# Substitutions in a nanobody designed against mycothiol acetyltransferase

Target, mycothiol acetyltransferase (Terrabacteria group): MGREVVIRKATITDAEGKGYVHYHSWNETYTGLIDQEYLDSRSLKKCIESAKNYPQNTYVAIVDNKVIGFSCYLKARDEDLKDAGEINAIYILKDYYGLGIGKRLMDVCYNELSEYSMISLWVLKSNKHAIDFYEHLGFAKDGKEKEIKISEKTKLNEIRMVLDKFR

Starting nanobody, numbered sequentially along the chain: QVQLVESGGGLVQPGGSLRLSCAASGFTLGIFSVNWYRQVPGQGLEWVTSIDFFGVTAYADSVKGRFTVSRDNPKSTVSLQMNSLKPEDTGVYYCMAYFGYSGSAQHWGQGTQVTVSS

This is the structural model for those sequences.
């Protein structure tokens, strides 16, 4: 049974699916890495509302007419990166891992960011699975780190990784 | 030009209220997560509250129950409602915008003074 995966630009009609993926994949990814009380305060309804408000710069992965993954891209916002694009989200429902979808969602972002010489992203320092995925795709840590406090007792440490497309 | 601007500070008596606003110039704040910090005289920068772009909130223990952070995505603003203000809440309040936990941007406002004094 060959399950066809469709990768295409999102429209506003994909917002419910994007919100669903964001809500569930976040829980799947960050359990054990982010304070559980914070994770439990999130809601599907708010994730869908957010997706409705920001439909642009998004690709969706679709299987059996269901959105099961997405990626988001934009011009890099870091002031020290003058000619860079940024991938600011990539999420896939856990049941669809191992089908090459992650690479395909990254590849469409590469195409959209083709005018830039470099692509950047920030990743939670403790998310070793994601870091390994990005390293496999050719990203390397560039030494930038930041700390973001999200609750009284929780600080998230993020590291920047970059891909130099003209090397 | 990208700027983040706080407003709404001022002088207020203990027990009073103020509402701070954080608004973006040159970018859309509604796609960012926002932290509020304060610089209290004689102390370092203190985290006060967070609201992510989904609307999930967190608060420092010292302000929980008294402060409420909210966002109005159509208006591209984040607000901090401060009730039951105490002298120890005096300081310069800054908003800082970042894009999710995988986001790269940190844009800081210039700060707005809050003074709680009789």
């Amino acid at each position: 049974m060959g399950r066809e995966v469709v990768i295409r630009k999102a429209t506003i009609t994909d917002a419910e699916g994007k919100g669903y993926v964001h809500y569930h994949s976040w829980n799947e990814t960050y359990t054990g890495l982010i304070d559980q009380e914070y994770l439990d305060s999130r809601s599907l309804k708010k994730c869908i509302e957010s997706a409705k408000n920001y439909p642009q710069n998004t690709y969706v992965a679709i299987v059996d007419n269901k959105v099961i993954g997405f990626s988001c891209y934009l011009k890099a916002r870091d002031e020290d990166l003058k000619d860079a694009g940024e991938i600011n989200a990539i999420y896939i429902l856990k049941d669809y891992y191992g089908l090459g979808i992650g690479k395909r969602l990254m590849d469409v972002c590469y195409n959209e960011l083709s005018e830039y010489s470099m692509i950047s992203l920030w990743v939670l320092k403790s998310n070793k699975h994601a870091i390994d995925f990005y390293e496999h795709l050719g990203f390397a840590k560039d030494g930038k780190e930041k700390e973001i406090k999200i609750s009284e007792k929780t600080k998230l440490n993020e590291i920047r990784m970059v891909l130099d497309k003209f090397r | 030009q990208v700027q983040l601007v706080e407003s709404g500070g001022g002088l207020v008596q203990p027990g009073g209220s103020l509402r701070l606003s954080c608004a973006a110039s040159g970018f859309t704040l509604g796609i960012f997560s926002v932290n509020w910090y304060r610089q209290v005289p004689g102390q370092g920068l203190e985290w006060v509250t967070s609201i992510d772009f989904f609307g999930v909130t967190a608060y420092a223990d010292s302000v929980k129950g008294r402060f409420t952070v909210s966002r109005d995505n159509p208006k591209s603003t984040v607000s901090l409602q401060m009730n039951s203000l105490k002298p120890e809440d005096t300081g310069v309040y800054y908003c800082m915008a970042y894009f999710g936990y995988s986001g790269s941007a940190q844009h800081w406002g210039q700060g707005t003074q809050v003074t709680v004094s009789s």

Every structure and outcome here was predicted by a model, and none was measured.

## 1. G30S, Y59M, F99L, S104R

Binder G30 had no stable contact, Y59 grazed target E152, and F99 lay against target R77 and N88. Binder S104 touched target W122 and hydrogen-bonded to D78, E86 and, through its backbone, K146.

With these substitutions, predicted affinity fell, so the starting design remained the running best. The mutant could not be placed reliably, and no single substitution could be blamed.

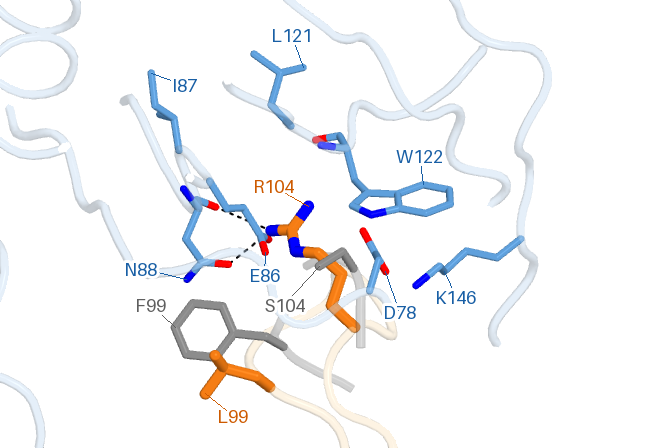
S104R and F99L near target D78, E86, N88 and W122, with old side chains gray, new ones orange and target residues blue. The close-ups each come from a single predicted structure, whose polar contacts are dashed; the discussion ignores those that don't recur across predictions.

## 2. F54W, G55Y, Y98V, S102T

Binder F54 rested on target H22, K46, C47 and S50, G55 brushed K46, and Y98 met I148. Binder S102 touched target W122 and hydrogen-bonded to N88 and E158.

Introduced together, these were a predicted setback for binding. The model found no convincing arrangement, leaving the cause open.

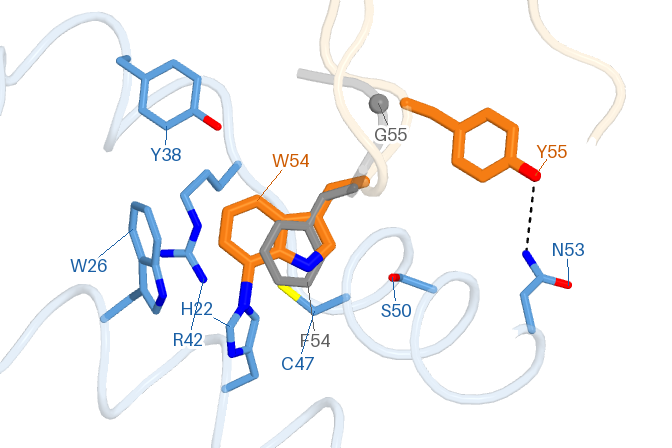
F54W and G55Y near target H22, W26, R42 and C47.

## 3. G30N, I31L, Y101L, S102P

Binder G30 was free, I31 touched target Y54, and S102 bonded to N88 and E158. Binder Y101 lay among target W26, Y38, I150 and L156, hydrogen-bonding to Y38.

Modelling suggested poorer binding, with the pose uncertain. Losing the aromatic ring or constraining CDR3 with proline may have contributed.

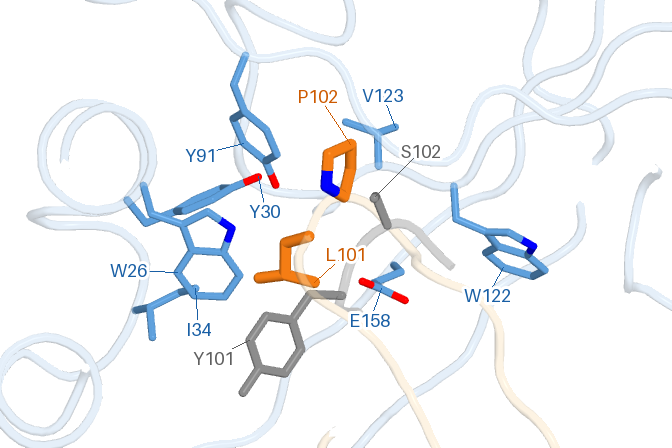
Y101L and S102P near target W26, Y30, I34 and W122.

## 4. F99Y

Binder F99, in CDR3, sat against target R77 and N88.

Compared with the running best, F99Y produced looser predicted binding. No dependable pose emerged, and the contacts do not explain why one added hydroxyl mattered.

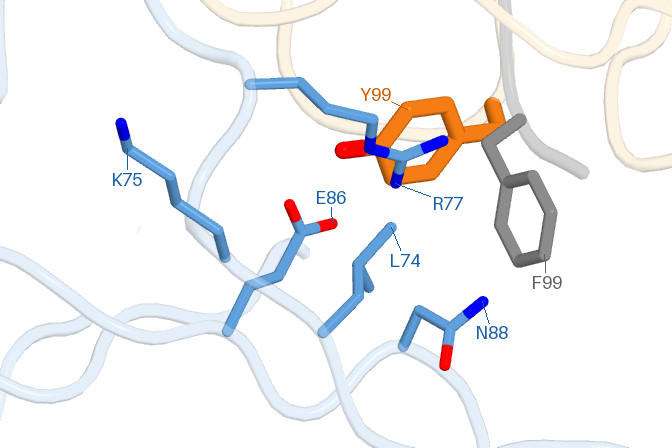
F99Y laid onto the earlier design's pose, near target R77, E86 and N88.

## 5. S104T

Binder S104 sat beside target W122, hydrogen-bonded to D78, E86 and K146.

S104T left the nanobody a weaker predicted binder, without a trustworthy pose. Threonine keeps the hydroxyl but adds a methyl, so space may have been tight.

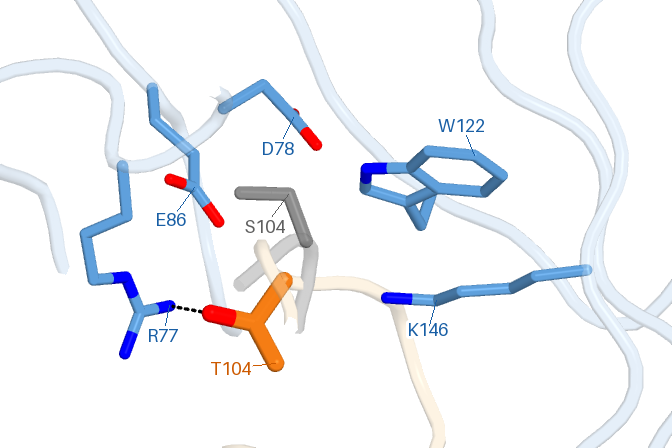
S104T near target D78, E86, W122 and K146.

## 6. Y101S

Binder Y101 spanned target W26, Y38, I150 and L156.

The change hurt predicted binding, and the placement became unreliable. Serine was probably too small to replace the ring's broad contact.

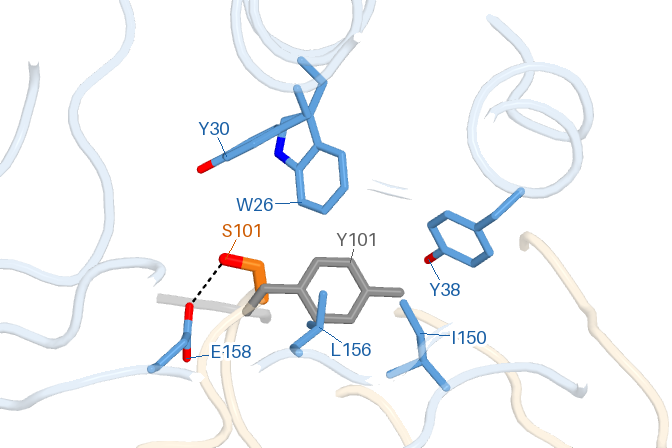
Y101S near target W26, Y38, I150 and L156.

## 7. A58N, S104G

Binder A58, in CDR2, touched target S151, while S104 bonded to D78, E86 and K146.

With this pair, predicted affinity rose sharply, and the mutant became the running best. Binder N58 contacted target I150 and S151 and hydrogen-bonded to the I150 backbone, as did binder S50. G104 kept only the backbone bond to target K146, and binder Y101 left target W26 and Y38. Asparagine's amide suits an exposed backbone, but this mutant alone could not divide the credit.

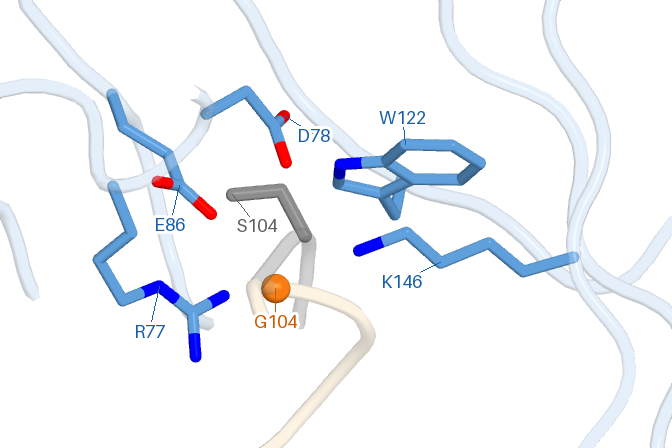
S104G near target D78, E86, W122 and K146.

## 8. N58A

Binder N58 held the backbone of target I150 and touched S151.

Introduced alone, this reversion was a major predicted setback. A58 reached only target S151, and binder S50 also lost its bond to I150. Since G104 was still present, the running best evidently depended on N58, probably through those backbone bonds.

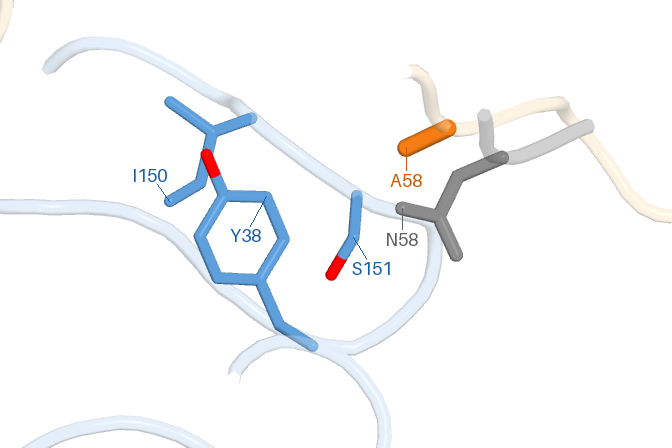
N58A near target Y38, I150 and S151.

## 9. N58A, Y101F

Binder N58 bonded to target I150, while Y101 now lay among target K18, H22, F70, C72, N88 and A89.

Modelling suggested much poorer binding. A58 again touched only target S151, and F101 moved to target W26, Y30, I34 and L156. N58A alone had been very costly, so the ring swap's own effect was unclear.

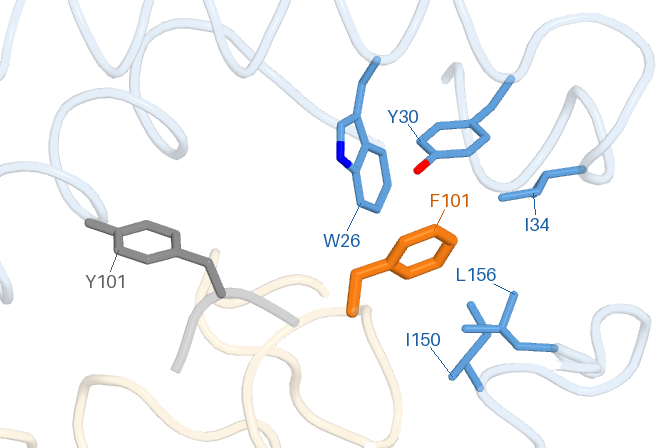
Y101F near target W26, Y30, I34 and L156, with the old binder laid onto the new pose.

## 10. T28Y, G30H, F53D, N58L

Binder T28 and G30 skimmed the area around target Y54. Binder F53 touched target H22 and made a backbone bond to target S50, and N58 bonded to I150.

Against the running best, these produced far looser predicted binding and no credible pose. Leucine cannot make asparagine's side-chain hydrogen bond, though the other substitutions may also have mattered.

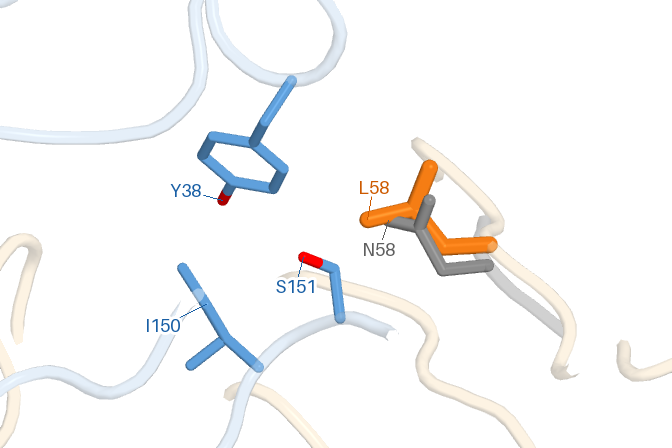
N58L near target Y38, I150 and S151.

## 11. V56T, S102G

Binder V56 contacted target Y38, S41 and R42, and S102 hydrogen-bonded to R77 and N88.

The pair left a weaker predicted binder, in a shifted pose. T56 kept only target S41, while G102 made a backbone bond to target E158. Losing the N88 bonds may have unsettled CDR3.

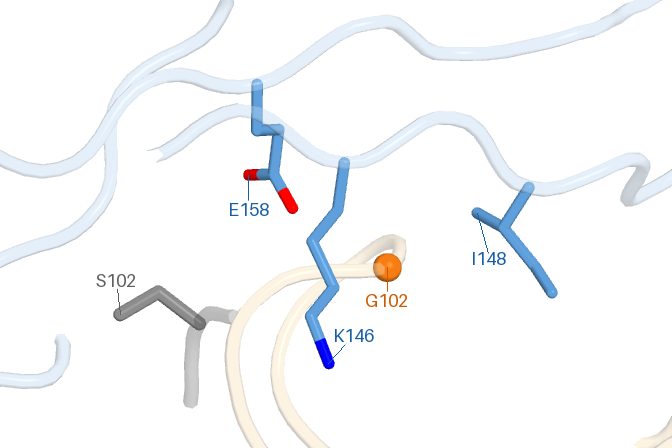
S102G near target K146, I148 and E158, with the old binder laid onto the new pose.

## 12. L29F, F54I, G55W, V56T

Binder L29 touched target Y54 and L74, and F54 met H22, W26, R42 and C47. Binder G55 grazed target K46, and V56 lay against Y38, S41 and R42.

These changes helped predicted binding and were carried forward in a new running best. I54 fitted against target H22, R42, K46 and C47, and W55 covered target K46, E49 and S50. F29 had no persistent contact, and T56 only faint ones. Tryptophan's added surface against the helix was a plausible contributor, but none of the substitutions was isolated.

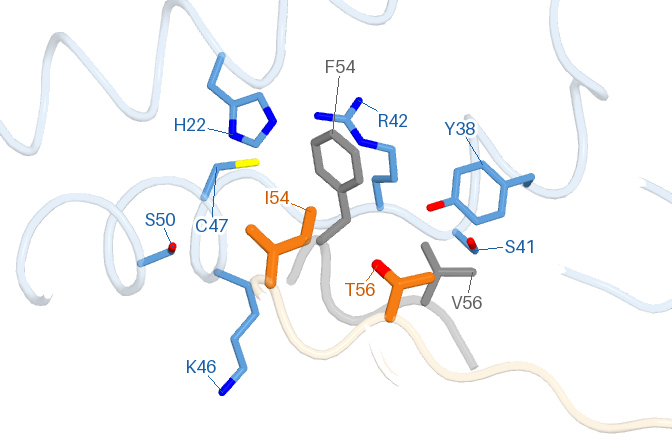
F54I and V56T near target H22, Y38, R42, K46 and C47.

## 13. S102G

Binder S102 hydrogen-bonded to the backbone and side chain of target N88.

With glycine there, predicted affinity fell. G102 merely brushed target I148 and E158, and binder Y101 lost target F70 and A89. Glycine probably gave up an anchor without supplying another.

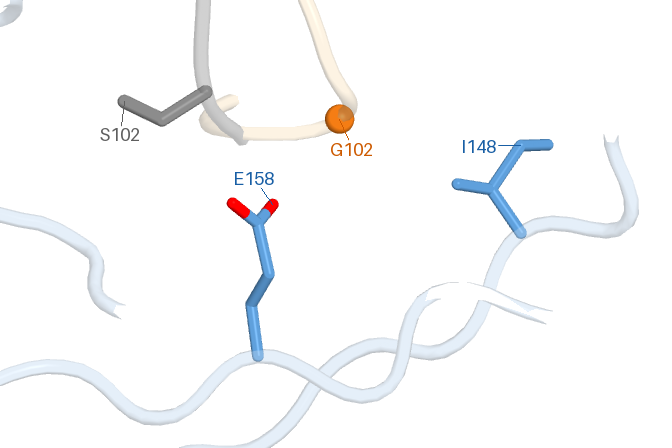
S102G near target I148 and E158, with the old binder laid onto the new pose.

## 14. I31F, F53I, I54D, W55G

Binder I31 touched target Y54. Binder F53, I54 and W55 together covered target H22, R42, K46, C47, E49 and S50.

Introduced together, these were a severe predicted setback. F31 added target C72, L74 and N88, I53 kept H22, and D54 formed a salt bridge with R42, but G55 hardly reached K46. Stripping nonpolar surface from CDR2 probably outweighed the gains.

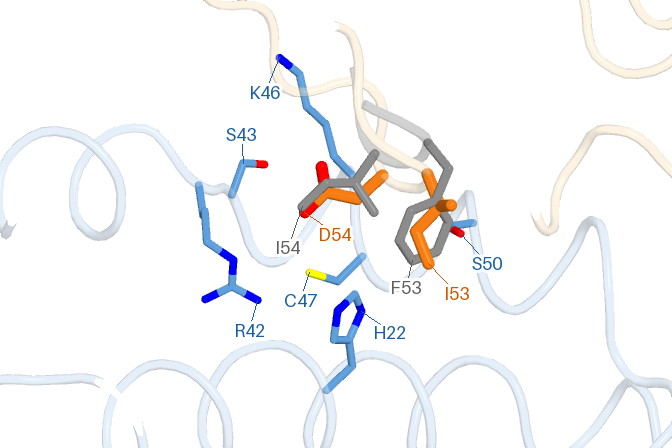
I54D and F53I near target H22, R42, K46 and C47.

## 15. W55Y, Y101S, G103D, G104A

Binder W55 covered target K46, E49 and S50, and Y101 met H22, F70, N88, A89 and Y91. Binder G103 lightly touched target E86, N88, W122 and E158, and G104 bonded to K146.

Modelling suggested far poorer binding, with no well-defined complex. Y101S had already been unfavorable alone, and D103 may have added repulsion from the target's glutamates.

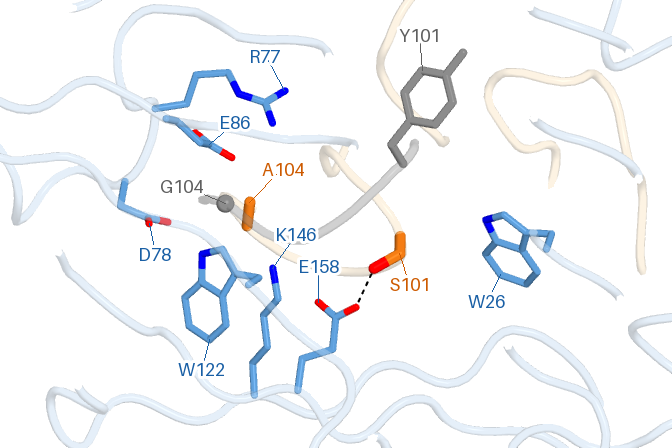
Y101S and G104A near target W26, D78, W122 and K146.

## 16. S102L

Binder S102 was hydrogen-bonded to target N88.

Compared with the running best, S102L produced tighter predicted binding and took its place. L102 settled among target W26, Y30, I34, L124 and L156, and binder F29 gained a backbone bond to target R77. Filling this hydrophobic pocket probably more than repaid the lost N88 bonds, which glycine could not do.

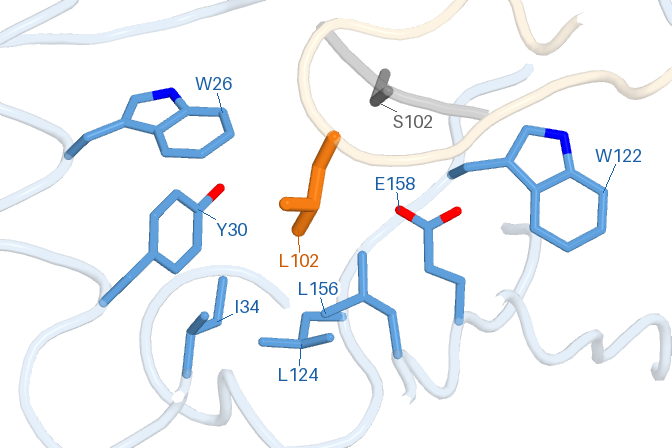
S102L near target W26, Y30, I34, L124 and L156.

## 17. I54D

Binder I54 nestled against target H22, R42, K46 and C47.

I54D left a weaker predicted binder and was dropped. D54 formed a salt bridge with target R42 and touched K46, but lost H22 and C47. Binder W55 also lost target K46, and T56 lost Y38. The charge pair apparently could not replace snug nonpolar contact.

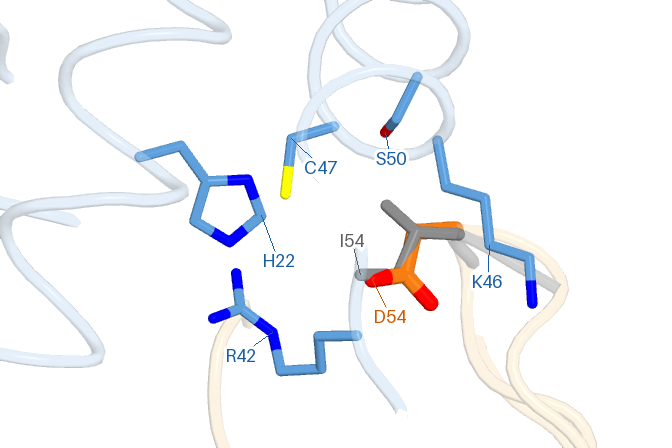
I54D near target H22, R42, K46 and C47.

## The overall best design

Mutant 16 was the best, predicted to bind far better than the start through a confidently modelled interface. It carried L29F, F54I, G55W, V56T, A58N, S102L and S104G.

Its sequence: QVQLVESGGGLVQPGGSLRLSCAASGFTFGIFSVNWYRQVPGQGLEWVTSIDFIWTTNYADSVKGRFTVSRDNPKSTVSLQMNSLKPEDTGVYYCMAYFGYLGGAQHWGQGTQVTVSS

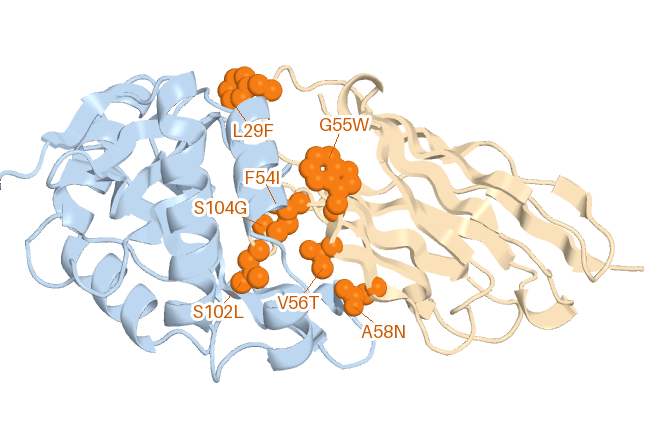
The final complex, with the target pale blue, the binder pale orange and side chains that differ from the start as orange spheres.

## What this target wants from a binder

The predictions most clearly favored asparagine at binder position 58, bonding to the target I150 backbone, and leucine at 102, filling the pocket of target W26, Y30, I34, L124 and L156. Binder N35 and W47 supported the former by holding the neighboring backbone at target K149.

They also favored nonpolar bulk in CDR2, with F53 and I54 around target H22 and C47, and W55 against K46 and E49, although only position 54 was tested alone. In CDR3, they favored F99 against target R77 and a large aromatic at 101, where tyrosine met target H22, F70 and Y91. Glycine was accommodated at binder position 104, without a separately demonstrated benefit.

On the binder, the predictions argued against alanine at 58, aspartate at 54 despite its salt bridge, tyrosine at 99, serine at 101, glycine at 102 and threonine at 104.